Scientist: The target is cyclic pyranopterin monophosphate synthase, with this sequence: MPPRLTHLDDHGACRMVDVGGKEPTARRAVATAVVRMASETLGLIRSGDAAKGDVLSAARLAGVMAAKKTADLIPLCHPLGLDAVQVDFHFQEPDALTIEACASVHARTGVEMEAMTAAAISALTVYDMVKAVDRGVVIEHVRLEAKSGGRSGDWRRDHAD

The starting minibinder is: NRYGKTREERFLEDYEEAIEFLEEQEEREKENDGNEEARKIIERQLKILKEEYKSMKEFWAKQ

Colleague: All structures and binding outcomes here are computer predictions, based on how a model rates the interface, and none is measured.

Scientist: What happens with L22R+R44L?

Colleague: The predicted effect is negative. Binder Leu22, in helix 1, only grazes target Val85, while Arg44, in helix 2, forms a salt bridge with target Asp88. Leucine cannot keep that charge pair, and arginine at 22 brings charge near a hydrophobic side chain. Either could hurt, but the mutant has no reliable placement on the target.

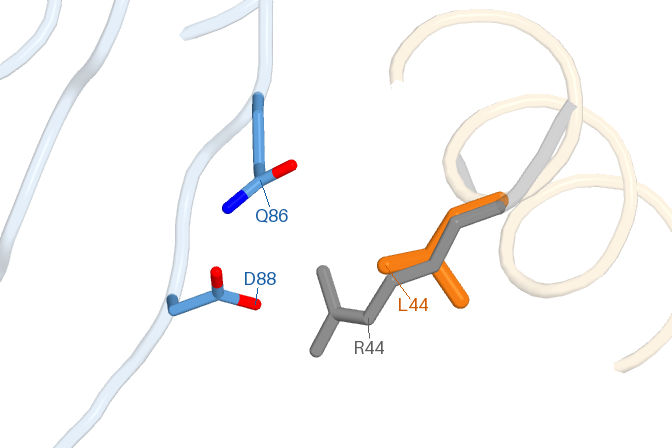
R44L is overlaid on the earlier pose near target Gln86 and Asp88, with the old side chain gray, the new one orange and target residues blue. Dashes in these pictures mark polar contacts in a single prediction; the text counts only contacts that most of the models share.

Scientist: How does A18Y+L49W compare?

Colleague: It is inferior by the score. Binder Ala18 lightly brushes Leu61, Val64 and Met65 on a target helix, and binder Leu49 rests against target Arg60. Both replacements are much bulkier, so crowding is plausible, though the new binding arrangement is too uncertain to show it.

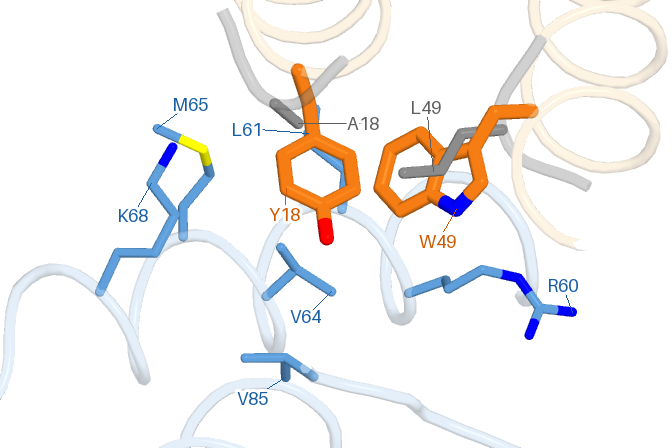
A18Y+L49W is shown with target Arg60, Leu61, Val64 and Met65.

Scientist: And D14F+Q45W?

Colleague: Predicted affinity falls. In the parent sequence, Asp14 lies against target Leu61 and Gln45 against Gln86 on a target strand. The large aromatic rings may not fit where these polar side chains sit. The model cannot place this mutant with confidence, and the two edits cannot be judged separately.

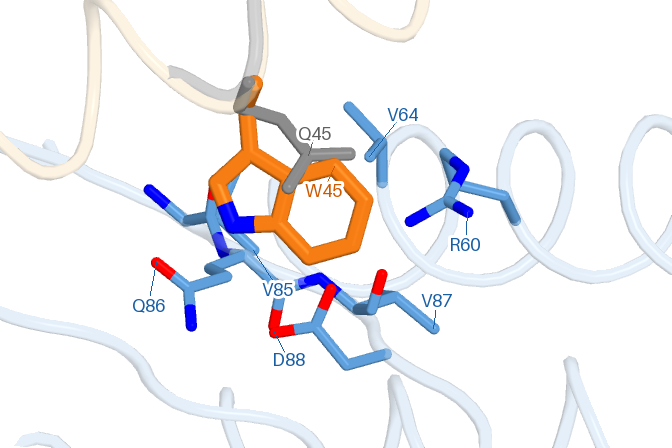
Q45W is overlaid on the earlier pose near target Val85, Gln86 and Val87.

Scientist: What does Q25W do on its own?

Colleague: It is expected to reduce affinity. Binder Gln25, in helix 1, sits against target Leu82 and Asp83, where a loop runs into a strand. With tryptophan there is no dependable pose. I infer that this spot suits a slim, flexible polar side chain better than a broad, rigid ring.

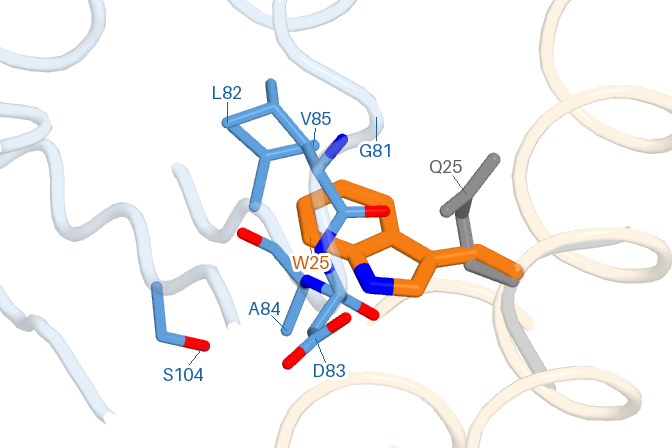
Q25W is overlaid on the earlier pose beside target Leu82 and Asp83.

Scientist: What about R28S+I48E?

Colleague: This mutant scores as inferior to the parent sequence. Binder Arg28 hydrogen-bonds to the backbone of target Leu82, which serine is probably too short to reach. Binder Ile48 leans on target Arg60. Glutamate might pair with that arginine but offers less hydrophobic surface, and the modelled complex is too doubtful to confirm any pairing.

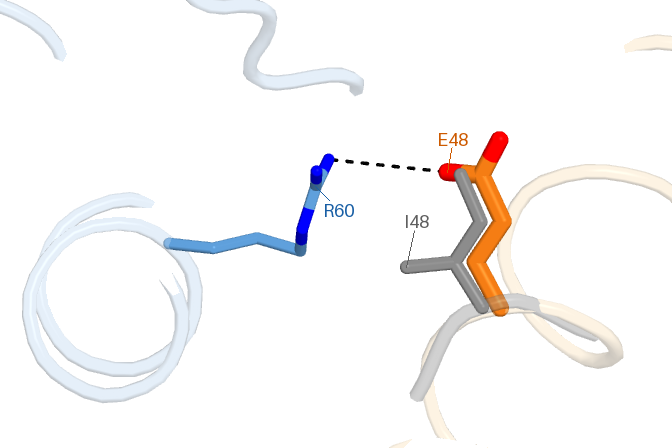
I48E is shown beside target Arg60.

Scientist: What is predicted for E17Y+F59R?

Colleague: A negative effect, with the binder's position left uncertain. Its Glu17 touches target Met65 and forms a salt bridge with Lys68, while its Phe59, late in helix 2, covers Ala51 in a target loop. The edits remove a charge pair at one site and swap a ring for a charged chain at the other. Either could be responsible.

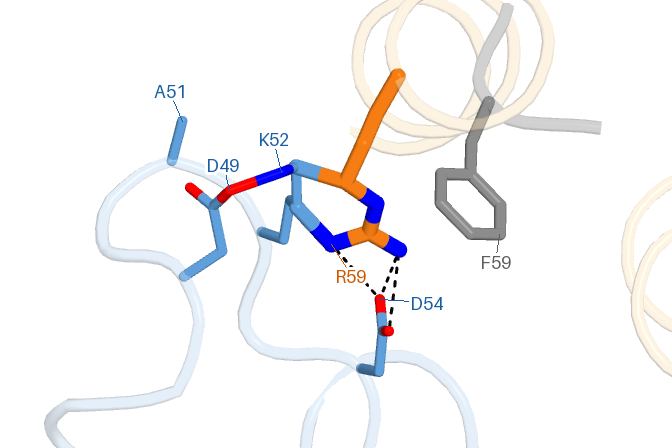
F59R is shown near target Ala51, Lys52 and Asp54.

Scientist: How does E29L+E36P fare?

Colleague: Predicted affinity rises sharply, and this becomes the parent sequence. Binder Glu29 holds its negative charge close to target Asp83, and leucine keeps the contact without the repulsion. Position 36 has no stable target contact before or after, but proline may steady the start of helix 2. The adjoining binder loop also engages: Gly34 makes a backbone hydrogen bond to target His106, and Asn35 hydrogen-bonds to target Ser104 and the Val105 backbone. Neither edit can take the credit alone.

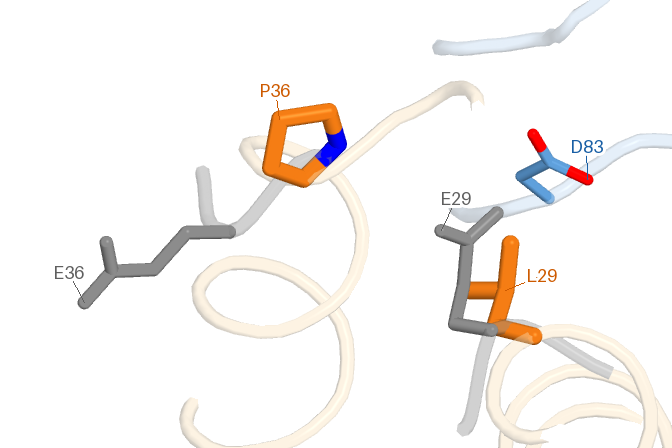
E29L+E36P is shown with target Asp83.

Scientist: What does L49V+E52V do to that parent sequence?

Colleague: It is expected to reduce affinity greatly. Binder Leu49 and Glu52 both meet target Arg60, the glutamate through a salt bridge, and Glu52 also touches target Ser57. Valine is shorter, uncharged and less favorable in a helix. Lost reach, lost charge or a weaker helix could explain why no convincing pose emerges.

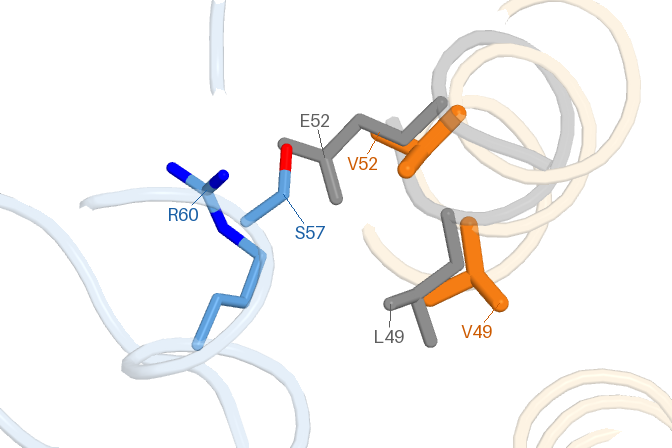
L49V+E52V is overlaid on the earlier pose near target Ser57 and Arg60.

Scientist: And E17L+N32G?

Colleague: The predicted effect is strongly negative. Leucine cannot reproduce binder Glu17's salt bridge to target Lys68. Binder Asn32 makes no lasting target contact, but glycine could loosen the loop between the helices. The mutant's placement is unreliable, so I cannot pin the drop on the salt bridge.

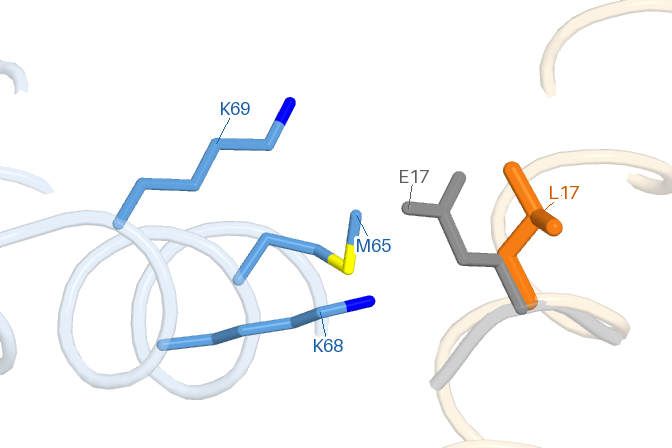
E17L is shown with target Met65, Lys68 and Lys69.

Scientist: Where does F21H+E37Y come out?

Colleague: Far inferior by the score, and without a trustworthy pose. Binder Phe21 nestles against target Lys68 and Leu82. Histidine is smaller and more polar, so it may cover their nonpolar surfaces less well. Binder Glu37 has no consistent target contact, so the contacts say little about tyrosine's part.

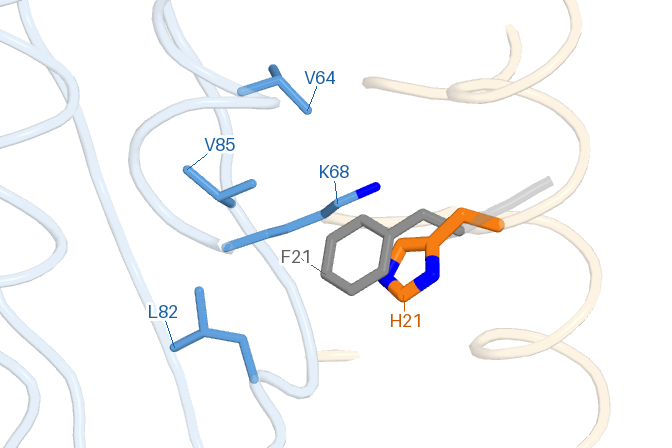
F21H is shown among target Val64, Lys68, Leu82 and Val85.

Scientist: What about F21W?

Colleague: The predicted effect is positive, so Trp21 is carried forward. It keeps phenylalanine's contacts with target Lys68 and Leu82 and extends to Ala84 and Val85, suggesting that the larger ring fills this hydrophobic patch better. Elsewhere, binder Asp14 gains target Met65, and binder Tyr15 and Met56 gain target Ser57. Binder Glu17 loses both Met65 and its Lys68 salt bridge, and Gly34 loses its bond to target His106, so those contacts appear dispensable here.

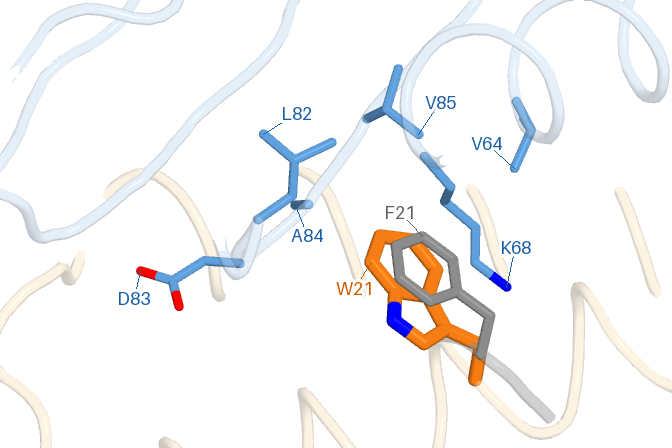
F21W is shown with target Lys68, Leu82, Ala84 and Val85.

Scientist: What comes of Y15S+Q45L?

Colleague: Predicted affinity falls steeply. Binder Tyr15 hydrogen-bonds to the backbone of target Ser57 and lies against that residue and Leu61. Serine may be too small to cover Leu61, while leucine at 45 removes a polar group beside target Gln86. With no credible pose for the mutant, both explanations remain open.

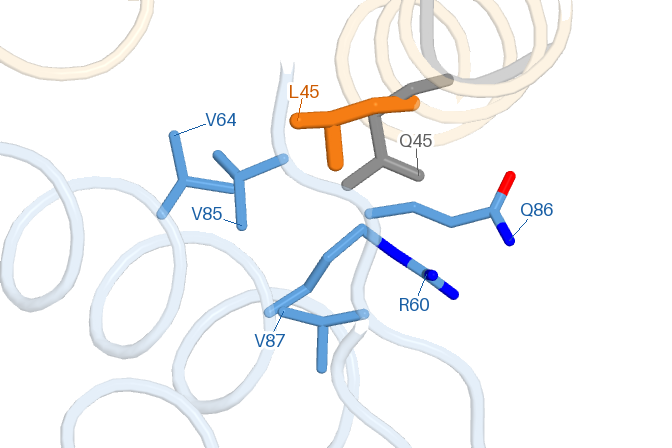
Q45L is overlaid on the earlier pose near target Val85, Gln86 and Val87.

Scientist: And Y15Q+F59H?

Colleague: This pair is expected to enhance affinity and joins the parent sequence. Binder Gln15 keeps the contact with target Leu61 but gives up tyrosine's hydrogen bond, so that bond is apparently not essential. Binder Phe59 only skims target Asp54 in the preceding design, whereas His59 settles against target Ala51. Target Ser57 also gains binder Phe11 and loses binder Met56. These small rearrangements do not show which edit helps.

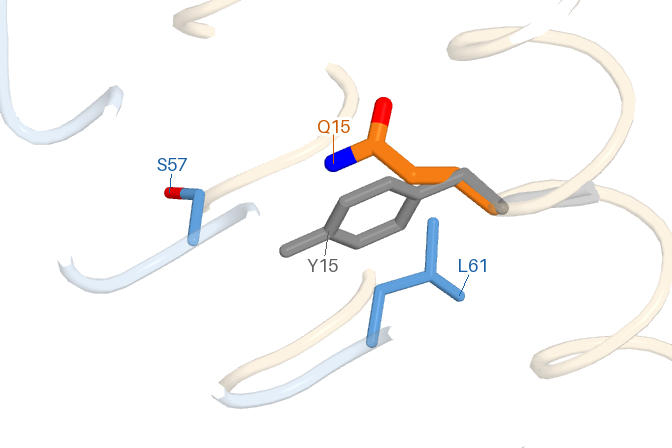
Y15Q is shown beside target Ser57 and Leu61.

Scientist: How does W21Y+I48W score?

Colleague: It is markedly inferior, and its binding position is unresolved. Binder Trp21 spans target Lys68, Leu82, Ala84 and Val85. Tyrosine offers less ring surface and brings a hydroxyl to that largely nonpolar patch. Tryptophan in place of binder Ile48 might also crowd target Arg60, so the loss cannot be assigned to position 21 alone.

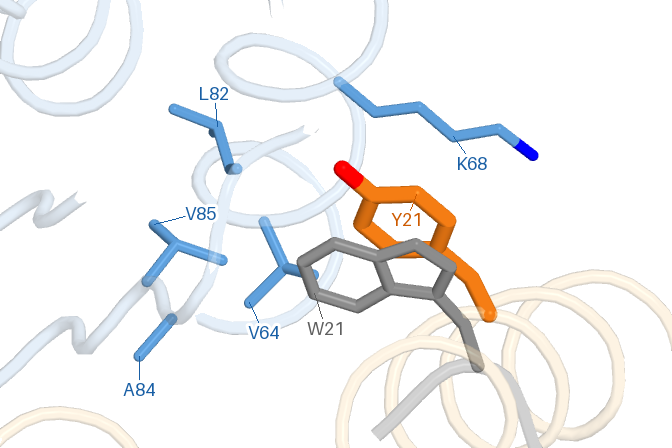
W21Y is shown with target Lys68, Leu82, Ala84 and Val85.

Scientist: What is the effect of R28Y+I42M?

Colleague: It is predicted to be negative. In the parent sequence, Arg28 forms a salt bridge with target Asp83, which Tyr28 hardly reaches. Binder Met42 keeps isoleucine's contact with target Ala84 and adds Asp83. Binder Trp21 picks up target Val64, and Gln45 bonds to the target's Val87 backbone, but Asp14 leaves target Met65 and Gln25 leaves Asp83. The lost charge pair plausibly outweighs the gains, though that is an inference.

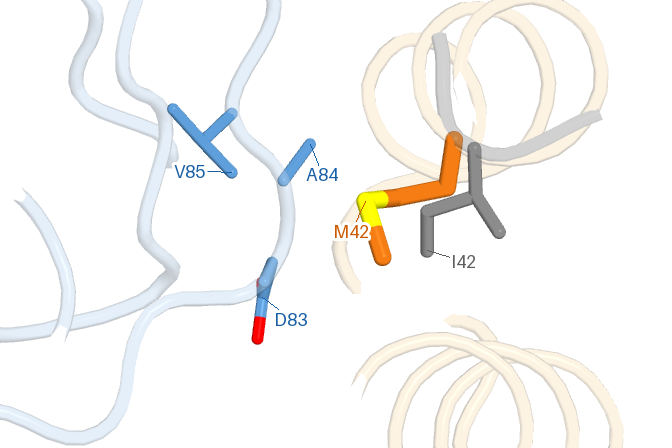
I42M is shown near target Asp83, Ala84 and Val85, with the old binder overlaid on the new pose.

Scientist: What about I42V+I48L?

Colleague: Predicted affinity is essentially unchanged, and the parent sequence stays. Binder Val42 touches target Ala84 just as isoleucine does. Binder Leu48 makes only glancing contact with target Arg60 and Asp88, where Ile48 sits firmly against Arg60. Together, these similar aliphatic side chains seem tolerated without adding anything.

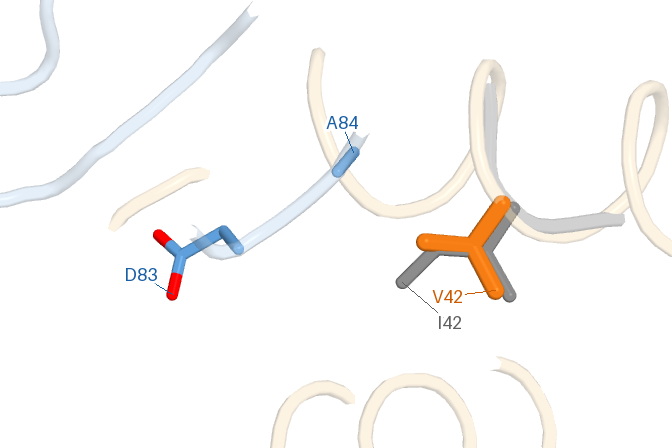
I42V is shown beside target Asp83 and Ala84.

Scientist: And L29H+N35Y?

Colleague: Those edits are expected to reduce affinity, so they are not kept. Binder His29 retains the contact with target Asp83 and adds a hydrogen bond to it. However, binder Asn35 hydrogen-bonds to target Asp83, Ser104 and the Val105 backbone, and Tyr35 trades all that for contact with target Ala26. Binder Trp21 gains target Val64, while Met56 and His59 lose target Asp54 and Ala51. Losing the asparagine's network is a likely cause, though neither edit is isolated.

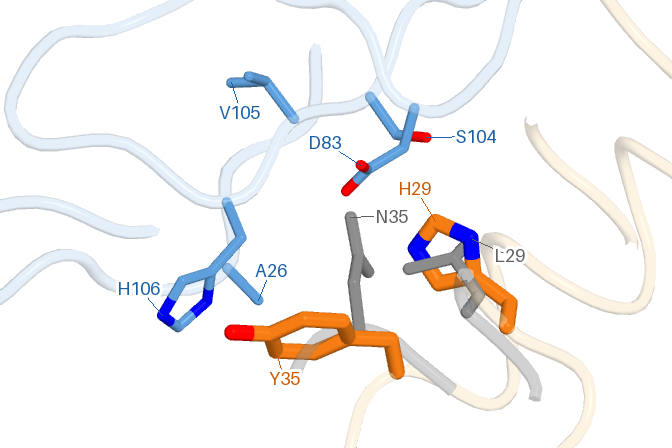
L29H+N35Y is shown with target Ala26, Asp83, Ser104 and Val105.

Scientist: Which design is best overall?

Colleague: The one carrying Y15Q+F21W+E29L+E36P+F59H. It is predicted to bind far better than the start, with a confidently modelled interface. Its sequence is: NRYGKTREERFLEDQEEAIEWLEEQEERLKENDGNPEARKIIERQLKILKEEYKSMKEHWAKQ

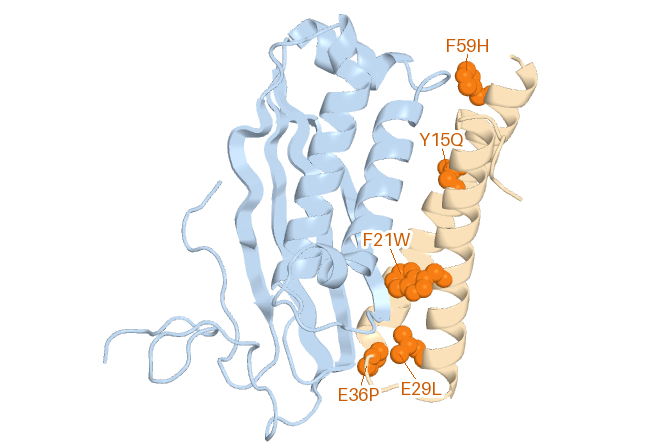
The final complex is shown with the target pale blue, the binder pale orange and the side chains that differ from the start as orange spheres.

Scientist: What does this target want from a binder?

Colleague: The predictions favor a large hydrophobic ring at binder position 21, against target Lys68, Leu82, Ala84 and Val85. Tryptophan there is the only gain traced to a single edit. Around target Asp83, they favor a positive Arg28, a slim polar Gln25 and an uncharged Leu29, with Asn35 hydrogen-bonding to Asp83 and the Ser104 strand and Pro36 starting helix 2.

Along the target's helix, binder Phe11, Asp14 and Gln15 cover Leu61, while aliphatic side chains at 48 and 49 and an acidic Glu52 meet Arg60. On the target's strand, binder Ile41 and Ile42 touch Ala84, polar Gln45 meets Gln86, and Arg44 pairs with Asp88. Binder Met56 and His59 reach target Asp54 and Ala51.

The predictions argue against an acid facing target Asp83, tryptophan at binder position 25, and added bulk at 18, 45, 48 or 49. They also disfavor removing the charges of binder Arg28, Arg44 and Glu52 or the hydrogen bonds of Asn35. Except for position 25, those cautions rest on paired edits, so they are less certain.